Editing a minibinder against a flavin reductase family protein

The target is a flavin reductase family protein from Actinomycetes.

Target sequence: MIRGIDDPVLLRRGFTLYPRGVMAVAARVDGVLTGFAVSAFTSVSLDPPLGLICVDKASTTWPSLSRAETLGVSVLAEEHAWLGRQLASRRGDRFAGAEFKERPGGALWLRGSVARFDASIDAVHDGGDHLLVVLRVSDMEADPSVPPLLWHDTAFGAVAPLGNK

Starting binder sequence: GLEALQQEYRDIYAEYQRADRGFDANLEAIAALRREMREKGLEDDPAARMKLFLKELVGVQQASELFFMRLDLAELEVEIAAAKRAQQ

Here is the predicted structure of the unmutated complex.
């Protein structure tokens, strides 16, 4: 039997199947709304409060976004699927119809999100064709009653509680 | 117009091809690192495990990026077909 770890086709398929949340990383920089969506977010530490994102080195957005005093990181809700698609696109106006609250330092928090964070760049590491960006969280809000947006197997999805009783 | 849509398609497709090669290269590097860790008895080495984890995290992001570029290209294919019909 061929093992999946030695088969690039199976490994590639496996990464597609990994369920994950969707985050908007956004700020106003030099008067301009700037941002994108990421799906490879992970928490690193609670004390100090750190998260990690991966950014394509070829990103035309990151050079400006990285100059923000404070970055806004918002966990997208189920109702934000349209925005997840829009922020991930290379086409059109990423901010059209989006409702963000501006924070001190320029961070943009998505209204109605599951959770939202003010963050600054703590460290940047080489990840090959991506940057590994460690973010330090300085403030946050959360609304745990808001259903989160999921990304799984090439589709946006929603959380359905497993049956109880 | 049609020509502008076709140029947009070519630009995104070139970026897709670059990103696709980058993902394949990372998958090959992951496989090679796992093999090296097994051969050298490094499966429990903290530095090797961290290196592997970071490559895998990049892989998760790469998969998403490639998918959304394919959606952009699919939208353009529809628009290009419509623009060609409008010229007839």
């Amino acid at each position: 039997m061929i093992r999946g770890i030695d088969d690039p086709v199976l490994l590639r398929r496996g990464f597609t199947l990994y369920p994950r949340g969707v985050m908007a990383v956004a700020a106003r920089v030099d008067g301009v709304l700037t941002g994108f969506a990421v799906s490879a977010f992970t928490s690193v530490s609670l004390d100090p409060p750190l998260g990690l994102i991966c950014v394509d080195k070829a990103s035309t957005t990151w050079p400006s976004l990285s100059r923000a005093e404070t970055l806004g990181v918002s966990v997208l809700a189920e109702e934000h699927a349209w925005l997840g698609r829009q922020l991930a696109s290379r086409r059109g106006d990423r901010f059209a119809g989006a409702e963000f609250k501006e924070r001190p330092g320029g961070a943009l928090w998505l209204r109605g999100s599951v959770a939202r964070f003010d963050a600054s760049i703590d460290a940047v590491h080489d990840g090959g064709d991506h940057l590994l960006v460690v973010l330090r969280v300085s403030d946050m809000e959360a609304d745990p009653s808001v259903p989160p947006l999921l990304w799984h197997d090439t589709a946006f999805g929603a959380v359905a509680p497993l049956g109880n009783k | 117009g049609l020509e502008a849509l076709q140029q947009e398609y070519r630009d995104i497709y070139a970026e897709y091809q670059r990103a696709d090669r980058g993902f394949d290269a990372n998958l090959e590097a992951i496989a090679a690192l796992r093999r090296e860790m097994r051969e050298k008895g490094l499966e429990d080495d903290p530095a090797a495990r961290m290196k592997l984890f970071l490559k895998e995290l990049v892989g998760v992001q790469q998969a998403s990026e490639l998918f959304f570029m394919r959606l952009d290209l699919a939208e353009l294919e529809v628009e290009i077909a419509a623009a060609k019909r409008a010229q007839q």

Every structure and outcome here is a model-based prediction, and none has been tested experimentally.

Trial 1. According to the structural model, R18->Y/R38->D/E75->R greatly decreases binding to the target. The variant cannot be placed reliably, so its contacts are unknown. Originally, binder R18 forms a salt bridge with target D56, R38 grazes target I5, and E75 pairs with target R85 and R91. An arginine facing those arginines probably repels them, though any of the edits could contribute. The starting binder remains the working design.

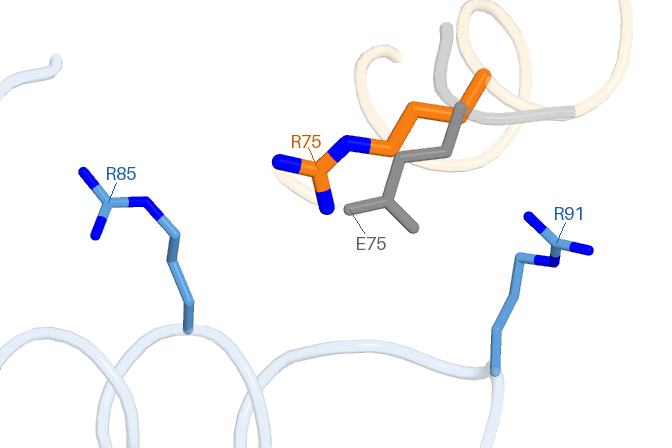
Binder edit E75->R beside target R85 and R91, with the old side chain gray, the new one orange and target residues blue. Only one of the repeated predictions is pictured each time, with dashes for its possible hydrogen bonds; a bond that most other predictions lack is treated as absent in the text.

Trial 2. Should G22->K be made in the first helix, recognition of the target is expected to deteriorate. The glycine only brushes target D129, and the lysine lies against it without forming a salt bridge. Several other contacts shift, and binder R18 loses its pairing with target D56, so the longer side chain may disturb the fit. The edit is dropped.

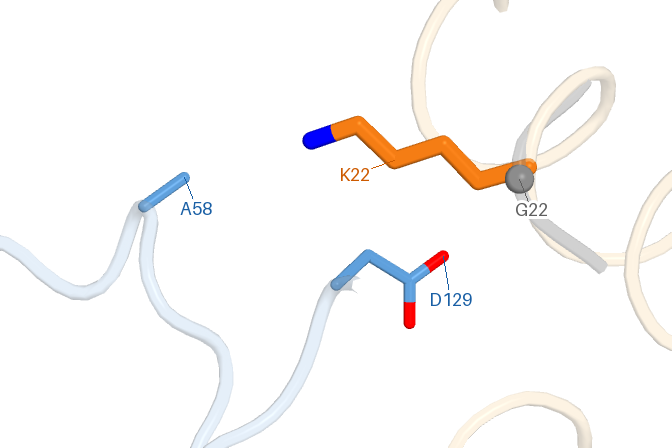
Binder edit G22->K with target A58 and D129.

Trial 3. Once A63->H is in the sequence, predicted affinity is higher. In the second helix, the alanine touches target F15, whereas the histidine reaches target T16. A larger, polar ring plausibly suits the space beside this threonine. H63 joins the working design.

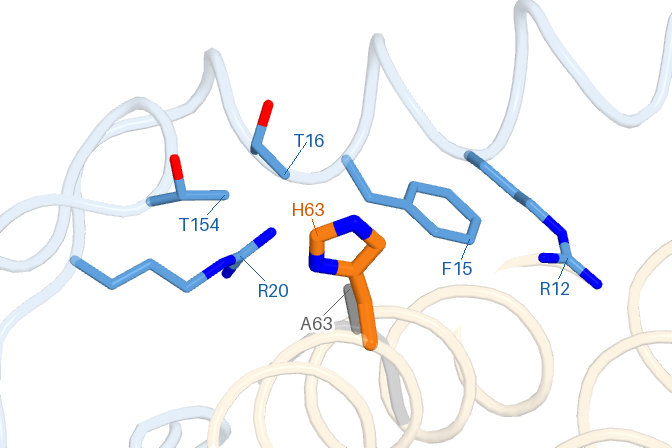
Binder edit A63->H with target R12, F15, T16, R20 and T154.

Trial 4. In the model, V58->I/E65->Y/L76->I decreases binding. Binder I58 extends its contact from target H130 to C54 and L132, and I76 still touches target R91. Binder Y65 hydrogen-bonds to target R90 instead of H130. Elsewhere, binder E15 loses its salt bridge to target R90, and Q62 its hydrogen bond to target D129. These polar losses may outweigh the added packing, but no edit is isolated and none is kept.

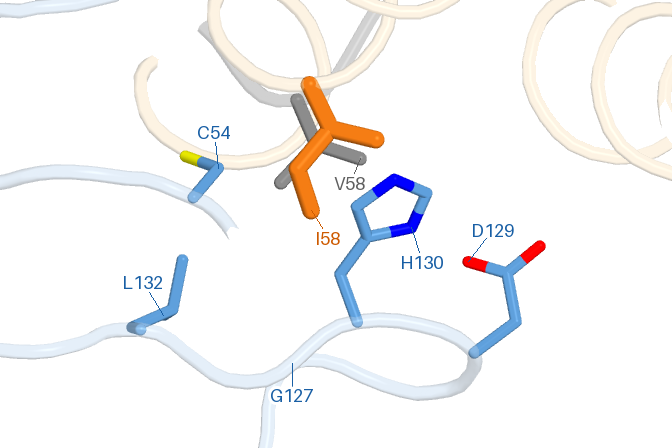
Binder edit V58->I with target C54, G127, D129, H130 and L132.

Trial 5. Should I12->R/Q61->F/L71->E be made, recognition is predicted to deteriorate sharply. No trustworthy complex emerges. In the working design, I12 rests against target R91, L71 rests against target R85, and Q61 hydrogen-bonds to the target backbone at S39 and A40. Phenylalanine cannot make those bonds, and R12 in the binder would bring like charges together. Either could matter, and the whole set is discarded.

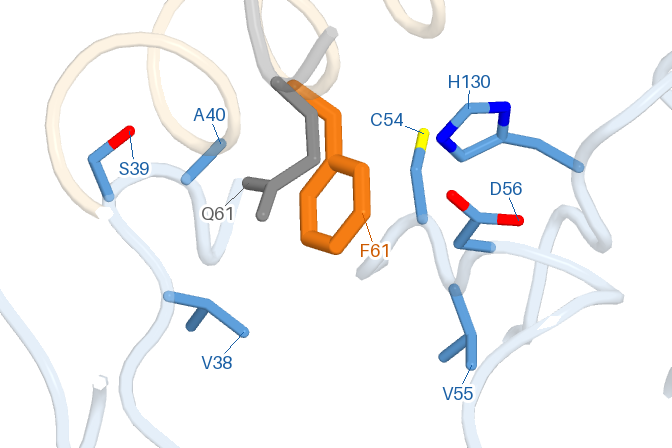
Binder edit Q61->F with target V38, S39, A40, C54 and H130.

Trial 6. With L54->K in the second helix, computed affinity is lower. Both side chains touch target L132, but lysine brings a charge to a hydrophobic neighbor. That mismatch probably costs more than a few new contacts elsewhere repay. The working design keeps L54.

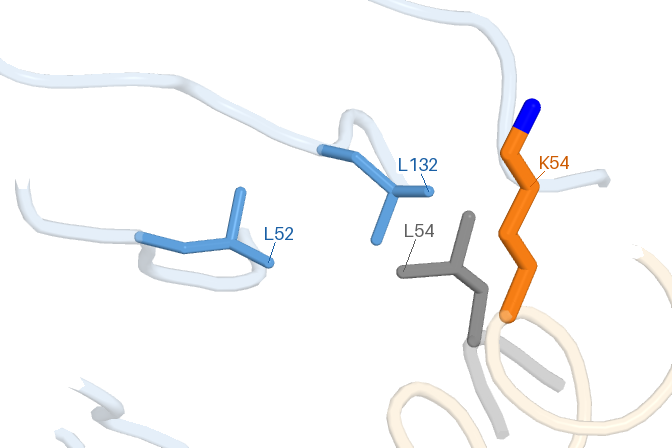
Binder edit L54->K with target L52 and L132.

Trial 7. According to the model, L57->K leaves binding essentially unaffected. The leucine nestles against target A40, L52 and C54, while the lysine hydrogen-bonds to target T42. Unlike the lysine in the previous trial, this one finds a polar partner, which may offset the lost packing. L57 stays.

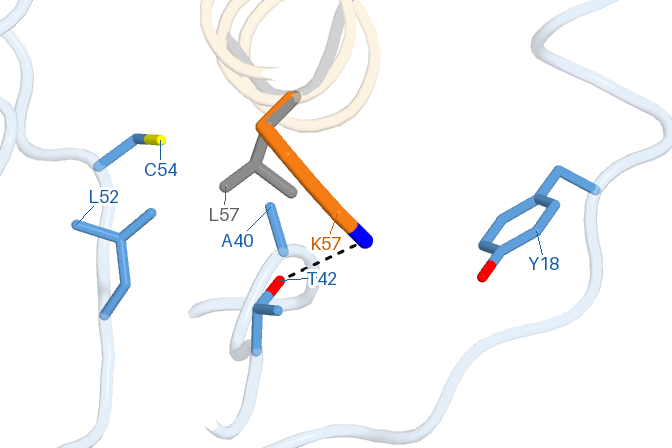
Binder edit L57->K with target A40, T42, L52 and C54.

Trial 8. Should L27->I be made in the first helix, recognition is expected to continue largely unaltered. Both isomers contact target P8, L11, R12 and F15, so this patch seems to accept either hydrophobic shape. The working design retains L27.

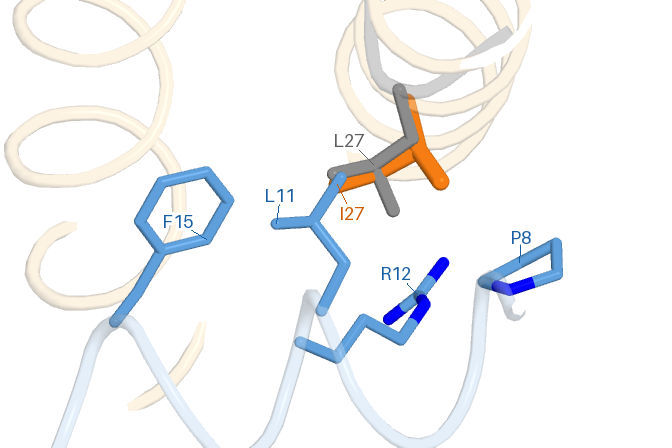
Binder edit L27->I with target P8, L11, R12 and F15.

Trial 9. Once F67->E is in the second helix, predicted affinity is higher. The glutamate preserves the phenylalanine's contacts with target W151 and T154 and adds a hydrogen bond to W151, whose ring NH is a natural donor. Binder S64 loses its own bond to that tryptophan, but H63 gains bonds to target T16 and R20, and the V60 backbone also bonds to R20. This richer polar network likely explains the gain. E67 is carried forward.

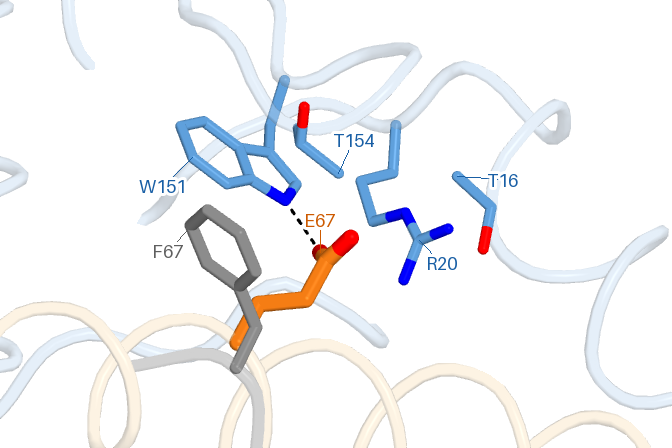
Binder edit F67->E with target T16, R20, W151 and T154.

Trial 10. The model indicates that V60->I leaves binding about the same. Either residue sits against target F15, Y18, R20 and A40, with a backbone hydrogen bond to R20. The extra carbon fits but finds no new partner, and the edit is not adopted here.

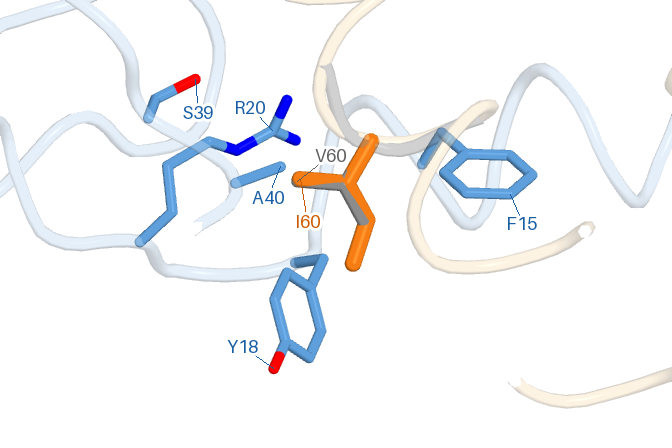
Binder edit V60->I with target F15, Y18, R20 and A40.

Trial 11. Should D72->L be made, predicted recognition deteriorates severely. The model finds no dependable binding arrangement. In the second helix, the aspartate forms a salt bridge with target R85 and hydrogen-bonds to target S89 and the R90 backbone. Leucine is similar in shape but can do none of this, which probably accounts for the loss. D72 stays.

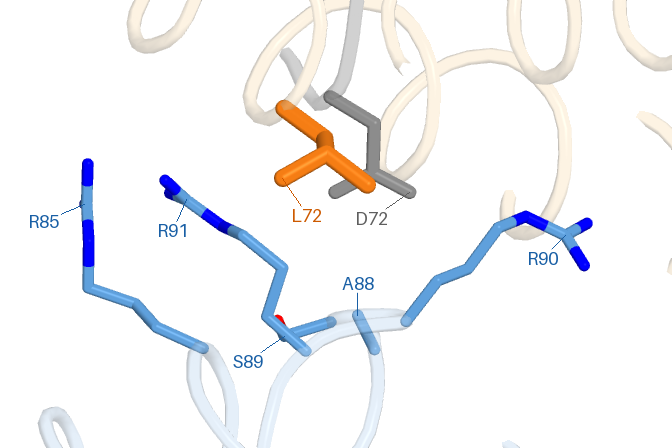
Binder edit D72->L with target R85, S89, R90 and R91.

Trial 12. With D72->Y in the sequence, computed affinity is much lower. The tyrosine lies along target A88, S89, R90 and R91 but replaces none of the aspartate's polar bonds, and binder E8 and I12 lose contact with target R91. Together with the leucine result, this suggests that packing cannot substitute for the carboxylate. The working design is unchanged.

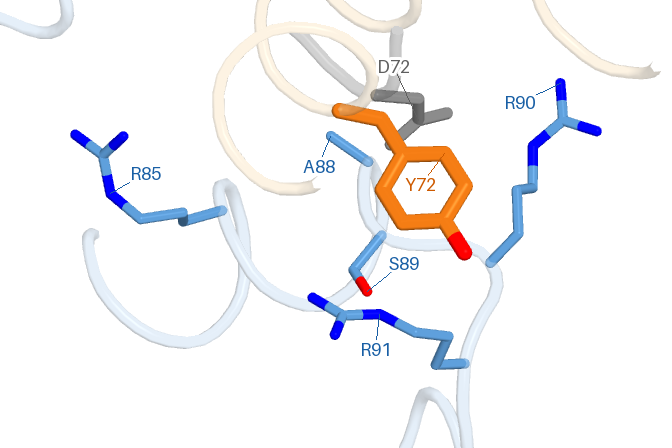
Binder edit D72->Y with target R85, A88, S89, R90 and R91.

Trial 13. According to the model, K51->E has no clear effect on binding. Neither side chain at this second-helix position makes lasting contact with the target, which is probably why reversing the charge matters so little. K51 is retained.

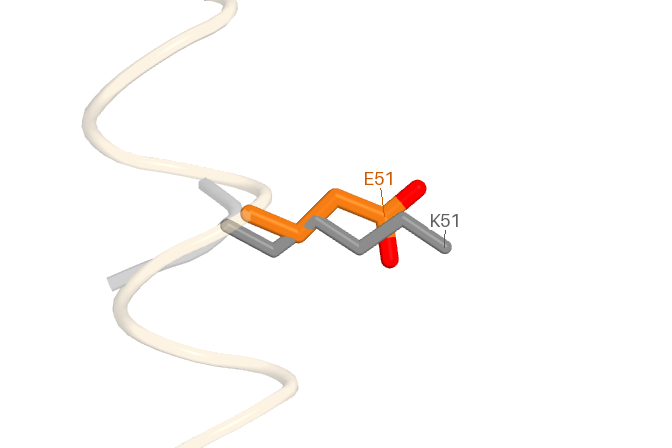
Binder edit K51->E, with no target residue near enough to be drawn.

Trial 14. Should R34->I/R38->Q/V60->I be made, recognition is expected to improve. Binder I34 keeps the contact with target I5, now as a fully hydrophobic partner. Binder Q38 gives up a salt bridge with target D6 and touches target I2, while I60 keeps the valine's contacts. Because V60->I alone changed little, the gain probably involves the first-helix edits, though their shares cannot be separated. All three enter the working design.

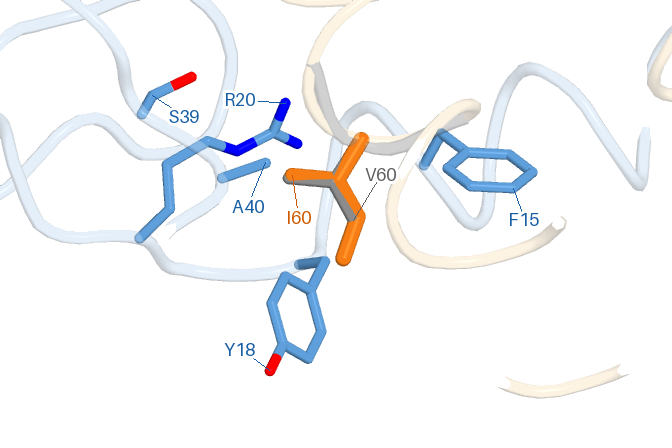
Binder edit V60->I with target F15, Y18, R20, S39 and A40.

Trial 15. Once E67->M is in the sequence, predicted affinity is lower. Methionine still touches target W151 and T154 but loses the hydrogen bond to W151. Since phenylalanine also lacked that bond and fared worse than glutamate, the site appears to favor a good acceptor. E67 stays.

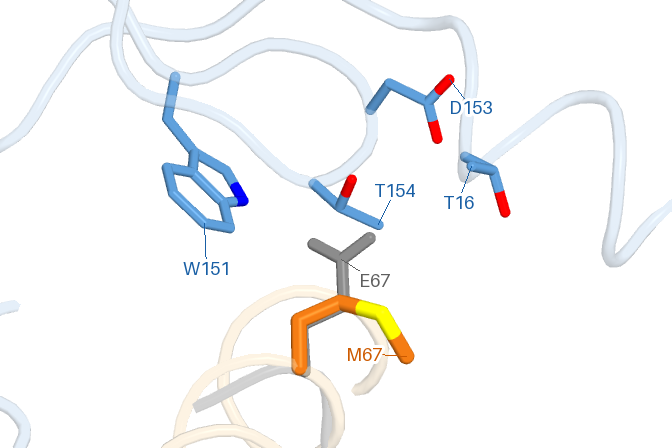
Binder edit E67->M with target T16, W151, D153 and T154.

Trial 16. In the model, I60->D/E65->L/L76->E greatly decreases binding. Binder D60 puts a charge against target F15 and Y18 and loses contact with target R20 and A40. Binder L65 removes a like-charge pairing with target D56 but forfeits the hydrogen bond to target H130. New salt bridges, from binder E76 to target R91 and binder E67 to target R20, do not compensate. The charge amid aromatic rings is a likely cause, though it is not tested alone. None of these edits is kept.

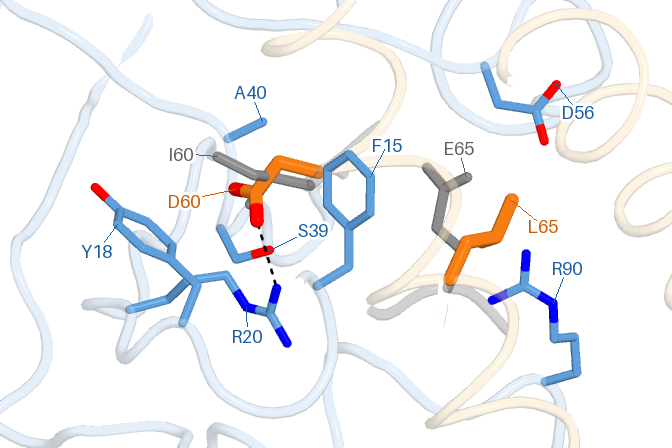
Binder edits I60->D and E65->L with target F15, Y18, R20, A40, D56 and R90.

The best design overall comes from trial 14 and carries R34->I/R38->Q/V60->I/A63->H/F67->E. It is predicted to bind far better than the starting binder, with a confidently modelled interface.

Final binder sequence: GLEALQQEYRDIYAEYQRADRGFDANLEAIAALIREMQEKGLEDDPAARMKLFLKELVGIQQHSELEFMRLDLAELEVEIAAAKRAQQ

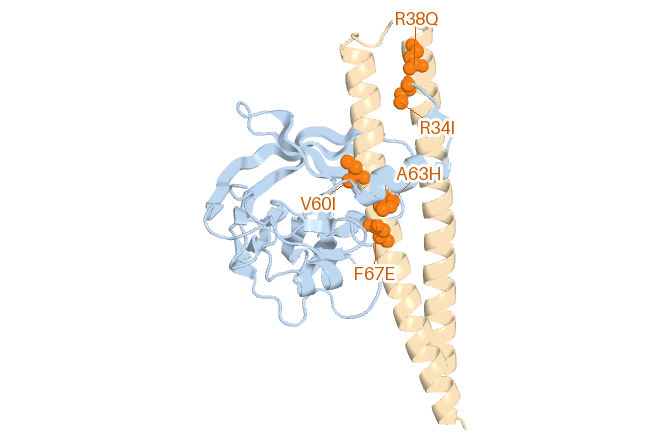
The whole final complex, with the target pale blue, the binder pale orange and side chains that differ from the start as orange spheres.

Against this target, the predictions favor acidic binder residues around the loop and helix bearing target R85, R90 and R91. D72 has the strongest support, accompanied by E8, E15, E75 and E79. They also favor histidine at binder position 63 beside target T16, and glutamate at 67 to hydrogen-bond with target W151. Binder Q61 and E65 supply bonds to the target backbone and to target H130, and every variant replacing either fares worse, although always alongside other edits.

Hydrophobic side chains suit binder positions 27 and 60 around target F15, position 54 against target L132, and probably position 34 against target I5. Position 57 tolerates leucine or lysine, and 51 tolerates either charge. The predictions argue against leucine or tyrosine at 72, nonpolar residues at 67, and lysine at 22 or 54. With less certainty, they also disfavor positive charge facing the target's arginines and an acid at 60.